# Minibinder substitutions against the kinase RsbW

The target was the serine/threonine-protein kinase RsbW from Desulfonauticus, possibly a single domain of it: MEFILETNASSKEVRLVIVAVISILRRLVKEDVLYDVEIALSEACTNVVIHAYKGDIDSRDKKIRIKLEIDKKKGILLEVIDWGKQFILPQNLPDHDAESGRGIYIIRKVMDKFYYKRVEERNHILMYKKMEAEQWKMS

The starting design was a 73-residue minibinder: MKFESEEEALAFADELLDDIVAGLEEELGEPYPPDDEEERRRALREAFASPAGDGRIPILPKYNLVIEYRPSR

Structure prediction before any mutation:
């Protein structure tokens, strides 16, 4: 099953959309998975709020889209999409800039995979959680 | 992931809305409008129980918060 959630890319609305994502998952997965997803989603959404629309004062067009795909065999796929400025992802990050890299480090600690891509004029952060059978609430 | 029955789909819709409403009320510190809650419950029930059901549900229009459900392709 797939869910698509959208809201404004502000700190307040991001907290609201995360509530909605966690509410969906609370029906389906155990609490340790919920904590991991909430942490990862919070870091990814914070990236959008702080970096993607930095310096843009046209507030009504700043959006965030979250795609949530749930499959008992594949696991959980989260995709965070924005239409802001390209996120500088360090394929070639030469140093350990603590602030730019900390969010990605945290995501990689709680999620099994992390990918960033820039497609046309959109940023995509993809995060994957591998699920064991006992981590599902539905049998 | 498919629902095995209409009863299961309706229960999921009700439980999901109840969780969303509770979480949003806690975050905002204000009650979710009762008339909007009833309307959203109906929309979610239809989206989950319908065989061709997808739906774009404006959960909190004031905050442009929208949920779209798509069954498996």
């Amino acid at each position: 099953m797939e869910f698509i959630l959208e809201t404004n890319a502000s700190s307040k609305e991001v907290r609201l959309v995360i509530v909605a994502v966690i509410s969906i998952l609370r029906r389906l997965v155990k609490e340790d998975v919920l904590y991991d997803v909430e942490i990862a989603l919070s870091e990814a959404c914070t990236n959008v709020v702080i970096h993607a629309y930095k310096g843009d004062i046209d507030s009504r067009d700043k959006k965030i889209r979250i795609k949530l795909e749930i499959d008992k065999k594949k696991g959980i796929l989260l995709e965070v999409i924005d239409w802001g400025k390209q996120f500088i992802l360090p394929q070639n990050l030469p140093d350990h800039d603590a602030e730019s890299g900390r969010g990605i480090y945290i995501i990689r600690k709680v999620m099994d995979k992390f990918y960033y891509k820039r497609v046309e004029e959109r940023n995509h952060i993809l995060m994957y959680k591998k699920m064991e059978a006992e981590q599902w609430k539905m049998s | 992931m498919k629902f095995e029955s209409e009863e299961e789909a309706l229960a999921f819709a009700d439980e999901l809305l109840d969780d969303i409403v509770a979480g949003l009320e806690e975050e905002l510190g204000e009650p979710y409008p009762p008339d909007d809650e009833e309307e959203r419950r109906r929309a979610l029930r239809e989206a989950f129980a319908s065989p061709a059901g997808d739906g774009r549900i404006p959960i909190l229009p004031k905050y442009n918060l929208v949920i779209e459900y798509r069954p498996s392709r």

The site combined a helix (target Lys12 to Leu28) with the neighbouring strand (target Met1 to Asn8). The binder laid its first helix against the target helix and paired its second strand with the target strand. Below, residues are the binder's unless marked as the target's.

All structures and outcomes came from computational prediction, and none was measured. Each mutant was made from, and compared with, the best design so far, called the incumbent.

## 1. L28H, L65F, I67L, E68L

Together, L28H, L65F, I67L and E68L were predicted to be highly damaging. His28 left target Leu16 for target Lys12. On the strand, Phe65 additionally reached target Leu5 and Ala20, Leu67 added target Phe3, and Leu68 kept its backbone bond to target Ile4. However, Asn64 and Arg70 lost packing, so the reshaped side chains may have disturbed the strand's seating.

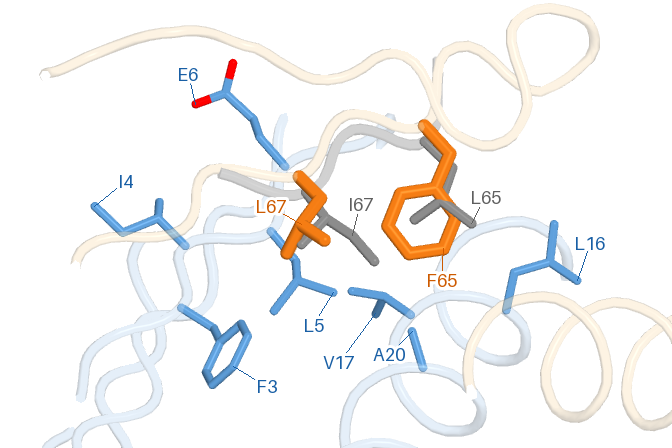
L65F and I67L near target Phe3, Leu5, Leu16 and Ala20, with old side chains gray, new ones orange and target residues blue. These views use one predicted model apiece and draw its polar contacts as dashes; the text goes by what most predictions agree on, which may be fewer bonds.

## 2. L28F, L65Y, R70G

The mutant carrying L28F, L65Y and R70G was expected to be a much weaker binder. Phe28 found no lasting partner, and Tyr65 traded target Val17 for target Thr7. Gly70 retained the backbone bond to target Glu2 but had no side chain to cover target Ile4. Rings at 28 and 65 may have fitted less well than leucine.

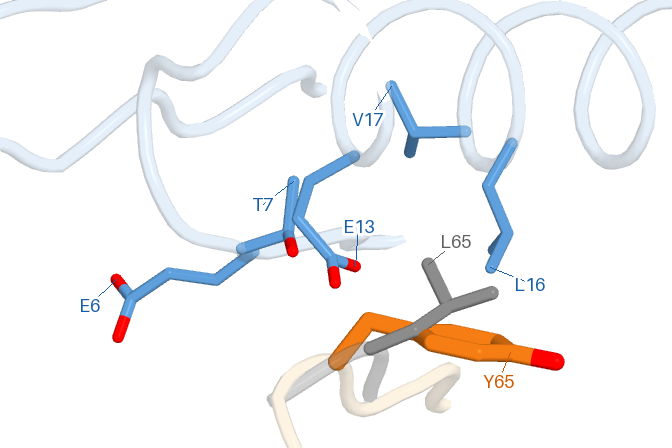
L65Y beside target Thr7, Leu16 and Val17.

## 3. F12L, L16Y, L24V, R56H

A heavy penalty was predicted for F12L, L16Y, L24V and R56H. Leu12 lost the phenylalanine's hold on target Arg27 and Leu28, while the shorter Val24 only grazed target Leu16 and Val19. Tyr16 shifted from target Ser23 to Phe3, and His56 dropped the salt bridge to target Glu6. Thinner packing between the helices was a plausible cause.

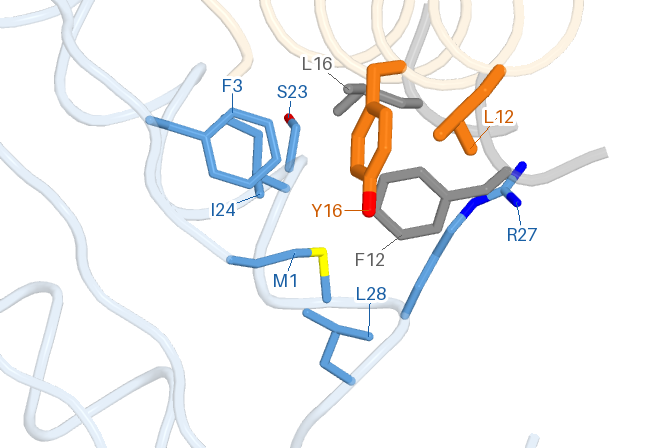
L16Y and F12L with target Phe3, Ser23, Ile24, Arg27 and Leu28.

## 4. E8L, F12D, D19Q

Combining E8L, F12D and D19Q was predicted to be damaging. Leu8 sat clear of the target. Asp12 formed a salt bridge with target Arg27 but abandoned target Leu28, while neutral Gln19 gave up the existing bridge to that arginine. Moving the negative charge apparently did not repay the lost aromatic packing.

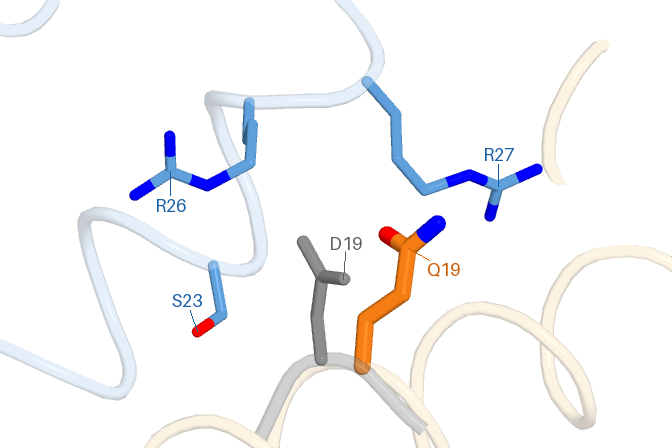
D19Q near target Ser23, Arg26 and Arg27.

## 5. F48M, Y63M, V66T, Y69M

With F48M, Y63M, V66T and Y69M, the design was expected to be a weaker binder. Met48 let go of target Phe3, and Met63 kept little of the tyrosine's contact with target Thr7, Lys12, Glu13 and Leu16. Thr66 and Met69 preserved their predecessors' contacts. Flexible methionine was probably a poor replacement for the flat rings at 48 and 63.

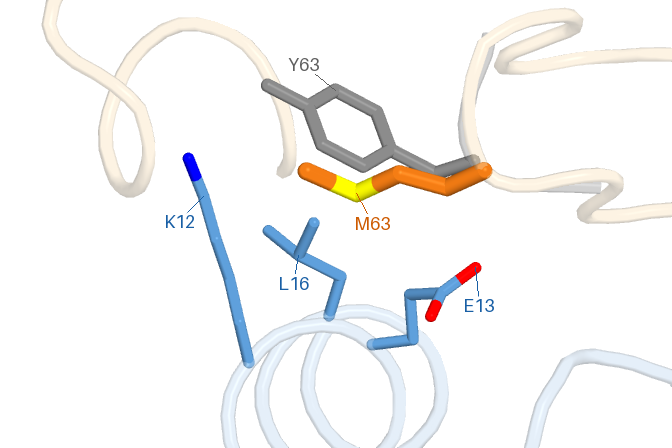
Y63M beside target Lys12, Glu13 and Leu16.

## 6. I20N, E27Y, Y63S, R70E

The substitutions I20N, E27Y, Y63S and R70E were predicted to be severely damaging. No reliable binding geometry emerged, so the new contacts were unknown. Chemically, the changes removed the ring at 63, eliminated Glu27's salt bridge to target Arg15, and introduced an acid where the incumbent lay beside target Glu2.

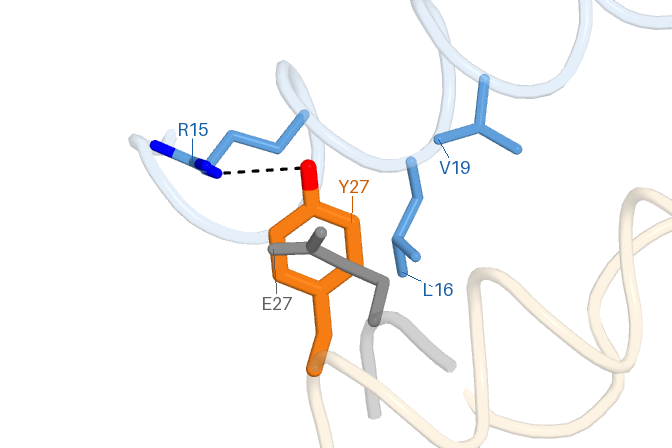
E27Y with target Arg15, Leu16 and Val19.

## 7. Y63V, N64A, E68V, R70F

A far weaker binder was expected from Y63V, N64A, E68V and R70F. Val63 no longer reached target Lys12 or Glu13, and Ala64 exchanged the hydrogen bond to target Asn8 for a backbone bond to target Glu6. Val68 and Phe70 lost their backbone bonds to target Ile4 and Glu2, suggesting that this end of the strand had peeled away.

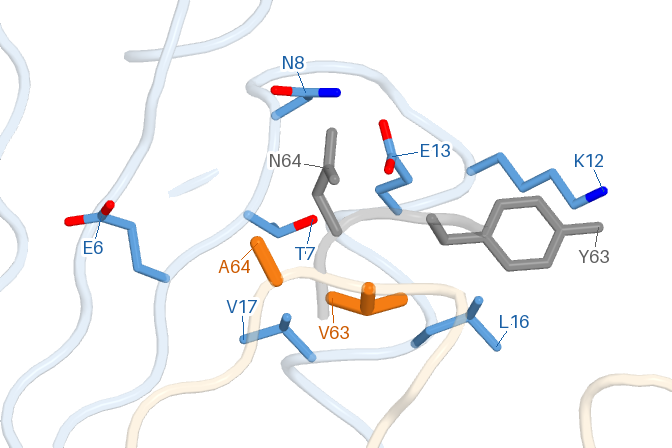
Y63V and N64A among target Glu6, Thr7, Asn8, Lys12, Glu13 and Leu16.

## 8. F12Y, L60I, E68K, Y69N

The set F12Y, L60I, E68K and Y69N was predicted to be very damaging. Tyr12 moved from target Arg27 and Leu28 to target Met1, and Ile60 lost a faint contact with target Leu16. Lys68 kept the glutamate's contacts despite reversing the charge. Small, polar Asn69 no longer covered target Met1 and Phe3, which likely weakened this hydrophobic patch.

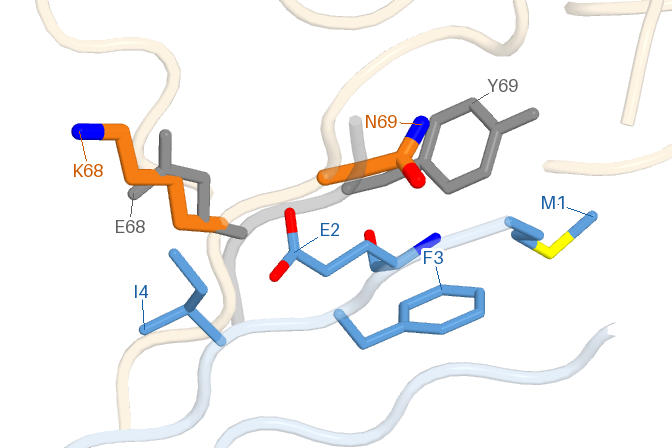
E68K and Y69N along target Met1, Glu2, Phe3 and Ile4.

## 9. M1I, E15G, I67H

Introducing M1I, E15G and I67H gave a mutant expected to bind much more weakly. Ile1 kept the methionine's partners. Gly15 replaced the salt bridge to target Arg27 with a backbone hydrogen bond, and His67 left target Leu5 for Phe3. A helix-destabilizing glycine and a polar ring on a hydrophobic surface could both have contributed.

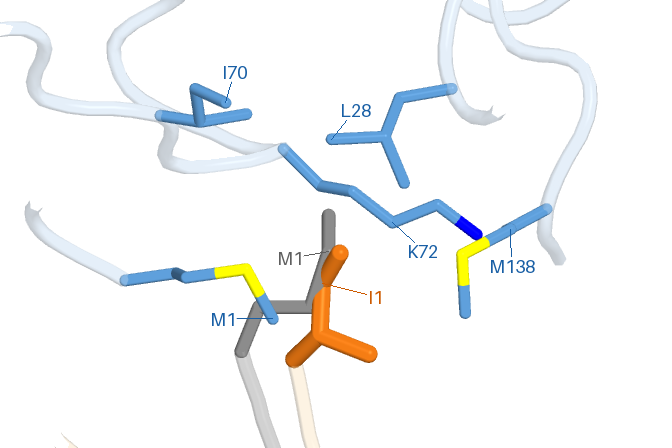
M1I near target Met1, Leu28 and Met138.

## 10. I20L, E27M, L60E, Y69S

Severe damage was predicted for I20L, E27M, L60E and Y69S. The binder could not be placed with confidence, leaving no contacts to interpret. Possible liabilities were the new charge at 60, which had lain near hydrophobic target Leu16, and removal of the ring that had covered target Met1 and Phe3.

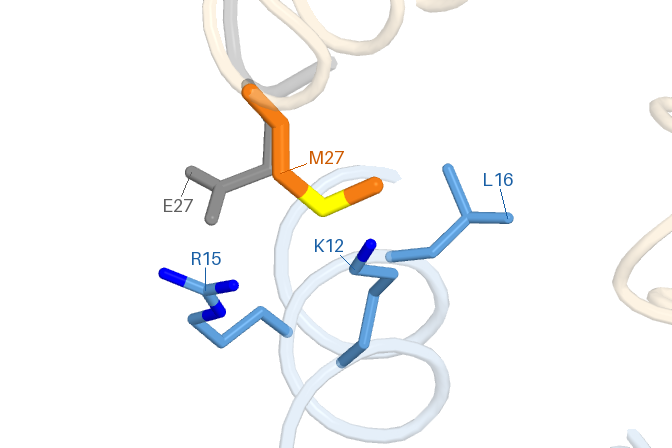
E27M with target Lys12, Arg15 and Leu16.

## 11. L24K, R56A, Y69R, R70E

The mutant with L24K, R56A, Y69R and R70E was expected to be a far weaker binder. Its position on the target was again uncertain. Positive charges replaced side chains that had packed on target Leu16 and Val19 and on target Met1 and Phe3, where burying a charge would probably be costly. Ala56 also could not form a salt bridge with target Glu6.

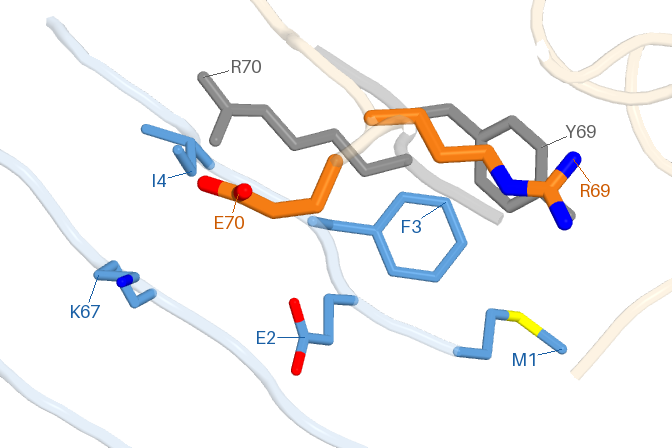
R70E and Y69R near target Met1, Glu2, Phe3 and Ile4.

## 12. I20L, E27A, V66T

Together, I20L, E27A and V66T were predicted to be advantageous. Where Ile20 had only brushed the target helix, Leu20 packed against target Ala20 and Ser23, perhaps because leucine branches farther from the backbone. Ala27 surrendered the salt bridge to target Arg15 and most of its packing. Thr66 maintained backbone pairing with target Glu6, and Met1 gained a backbone bond to target Met1.

No substitution could be credited alone, and I20L and V66T had each appeared in a poorer mutant. All three were carried forward in the new incumbent.

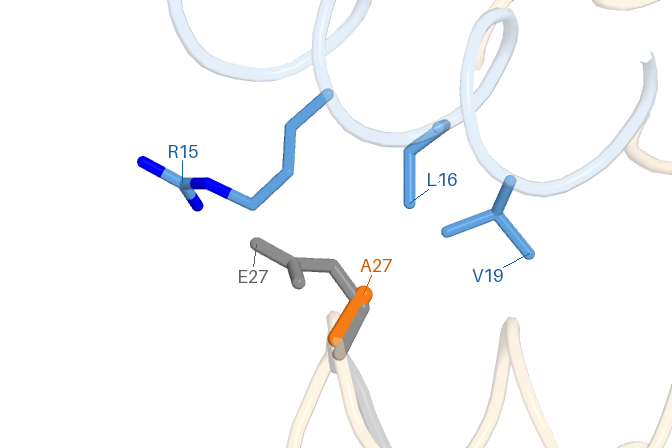
E27A beside target Arg15, Leu16 and Val19.

## 13. L24F, A43Q, S50A, E68V

Adding L24F, A43Q, S50A and E68V produced what was expected to be a stronger binder. Phe24 retained target Leu16 and Val19 and also reached target Ala20, plausibly filling space over that small residue. Gln43 and Ala50 made no stable target contact. Val68 lost its packing on target Ile4 but, unlike in mutant 7, kept the backbone bond.

Elsewhere, Leu60 settled onto target Leu16, and salt bridges joined Glu15 to target Arg27 and Arg70 to target Glu2, while Arg56 lost its bridge to target Glu6. This mutant became the incumbent, with all four substitutions retained.

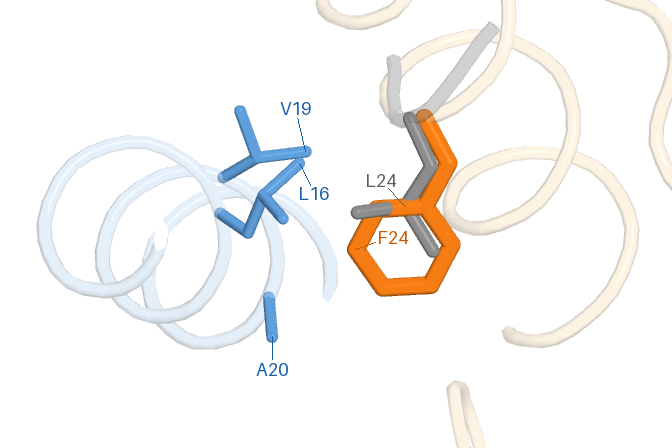
L24F with target Leu16, Val19 and Ala20.

## 14. F12Y, L16H, F48K

The combination of F12Y, L16H and F48K was predicted to be highly damaging. No trustworthy complex was obtained. In the incumbent, these positions had packed around target Phe3, Ser23, Ile24, Arg27 and Leu28. Each substitution added polarity, which probably suited this largely hydrophobic cluster poorly.

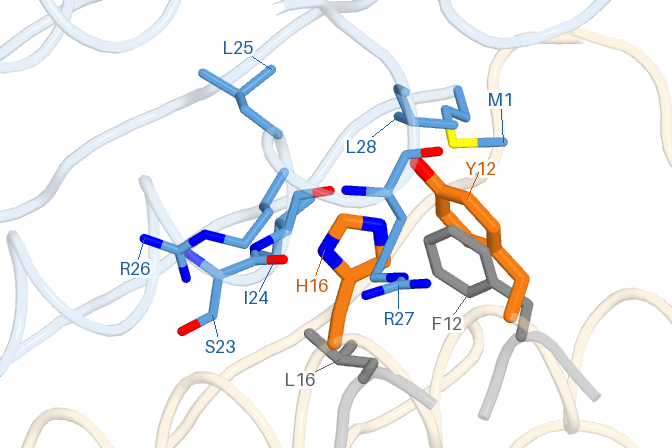
F12Y and L16H, laid onto the earlier design's pose, near target Ser23, Ile24, Arg27 and Leu28.

## 15. F3W, L16E, A27Q, I67L

Much weaker binding was expected with F3W, L16E, A27Q and I67L. Trp3 lost touch with target Met1. Glu16 replaced packing on target Ser23 and Ile24 with a hydrogen bond to the latter's backbone and contact with target Arg27. Gln27 packed on target Arg15, Leu16 and Val19, and Leu67 added target Phe3. These gains may have been outweighed by the charge at 16, or by Arg56 approaching the similarly charged target Arg65.

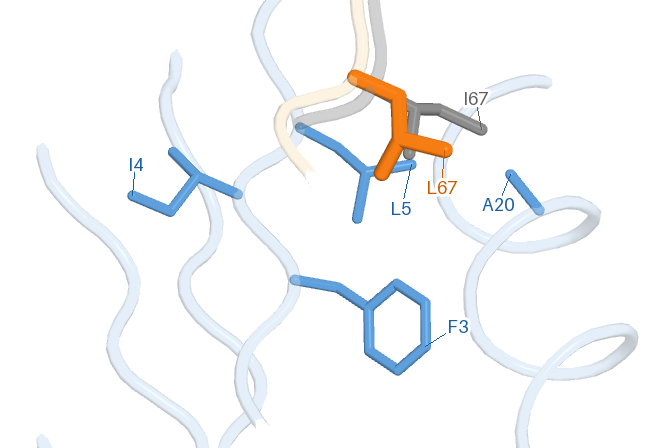
I67L near target Phe3, Leu5 and Ala20.

## 16. E26R, D54E, I59R, P71G

The changes E26R, D54E, I59R and P71G were predicted to be very damaging. Of these positions, only Pro71 had even grazed the target, at its Met1, so direct contacts did not explain the result. Phe12, Phe24 and Leu60 all lost some packing, hinting at an indirect effect through the binder's fold.

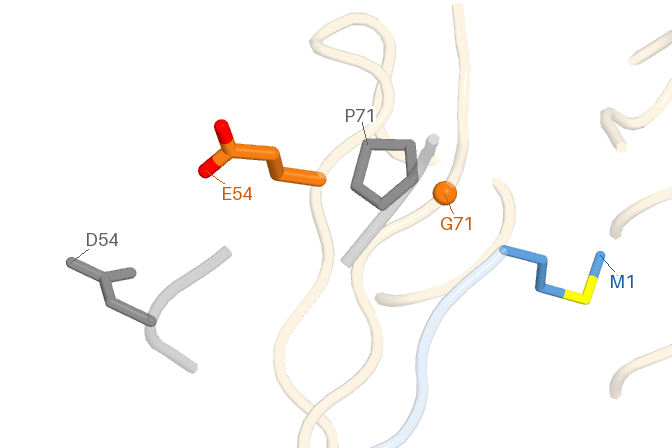
P71G and D54E, shown with target Met1.

## 17. F48I, L60V, I67V, R70A

Making F48I, L60V, I67V and R70A left the design a much weaker binder, as predicted. Ile48 and Val60 fell short of target Phe3 and Leu16 respectively, although Val67 still met target Leu5. Ala70 kept its backbone bond but lost the salt bridge to target Glu2 and the packing on target Ile4. Every side chain was smaller, probably leaving the interface underfilled.

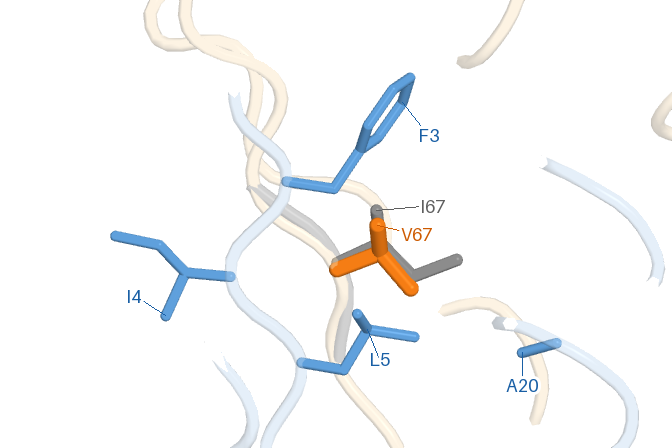
I67V near target Phe3, Leu5 and Ala20.

## 18. D19E, A27Y, I67W

The mutant bearing D19E, A27Y and I67W was predicted to be at a large disadvantage, with the substitutions highly damaging. The longer Glu19 switched its salt bridge from target Arg27 to Arg26. Tyr27 packed on target Lys12, Arg15 and Leu16, and Trp67 extended to target Phe3 and Ile24. Meanwhile, Phe12 lost target Phe3, Asn64 lost its hydrogen bond to target Asn8, and Arg70 left target Ile4. The added bulk may have displaced its neighbours.

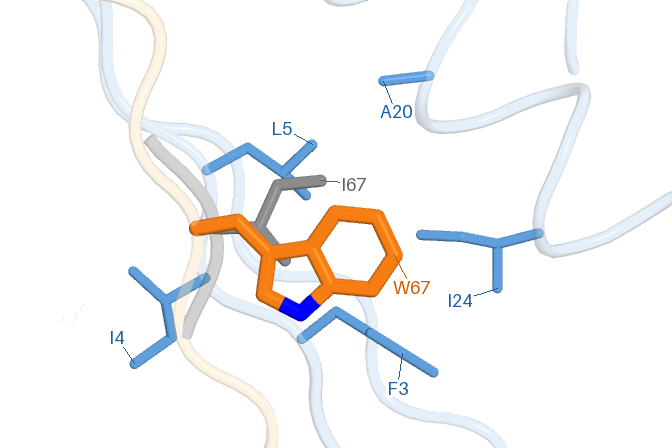
I67W among target Phe3, Leu5, Ala20 and Ile24.

## The resulting design

Mutant 13 was the best overall, carrying I20L, L24F, E27A, A43Q, S50A, V66T and E68V. It had a confidently modelled interface and was expected to be a much stronger binder than the starting design.

Its sequence was: MKFESEEEALAFADELLDDLVAGFEEALGEPYPPDDEEERRRQLREAFAAPAGDGRIPILPKYNLTIVYRPSR

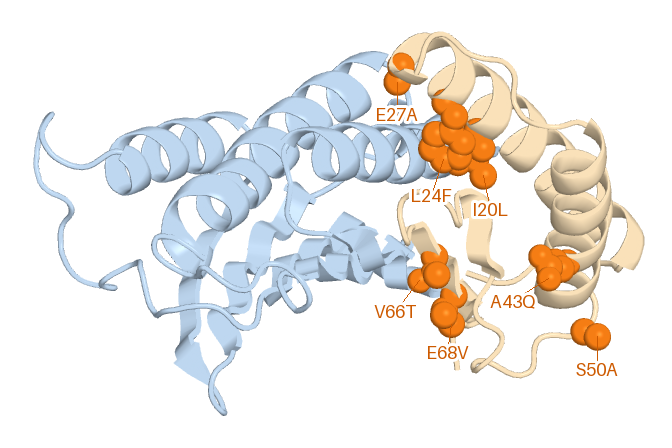
The final complex, with the target pale blue, the binder pale orange and side chains that differ from the start as orange spheres.

## What the target wanted

Because substitutions came in groups, these preferences were inferences. Against the target helix, the predictions favored a hydrophobic face of Phe12, Leu16, Leu20, Phe24 and Leu28, supported by Leu60. Acidic Glu15 and Asp19 suited target Arg27, whereas position 27 could be small and give up its salt bridge.

Along the target strand, they favored intact backbone pairing at 66, 68 and 70. Side chains could vary at 66 and 68, while Arg70 complemented target Glu2. Medium-sized aliphatic Leu65 and Ile67 suited target Val17 and Leu5, and Asn64 bonded to target Asn8. Aromatic rings were preferred at 48 and 69, over target Phe3, and at 63, over target Lys12, Glu13 and Leu16.

The predictions argued against polar or charged replacements in the hydrophobic clusters, removal of those rings, and extra bulk at 65 or 67, even when it reached more of the target.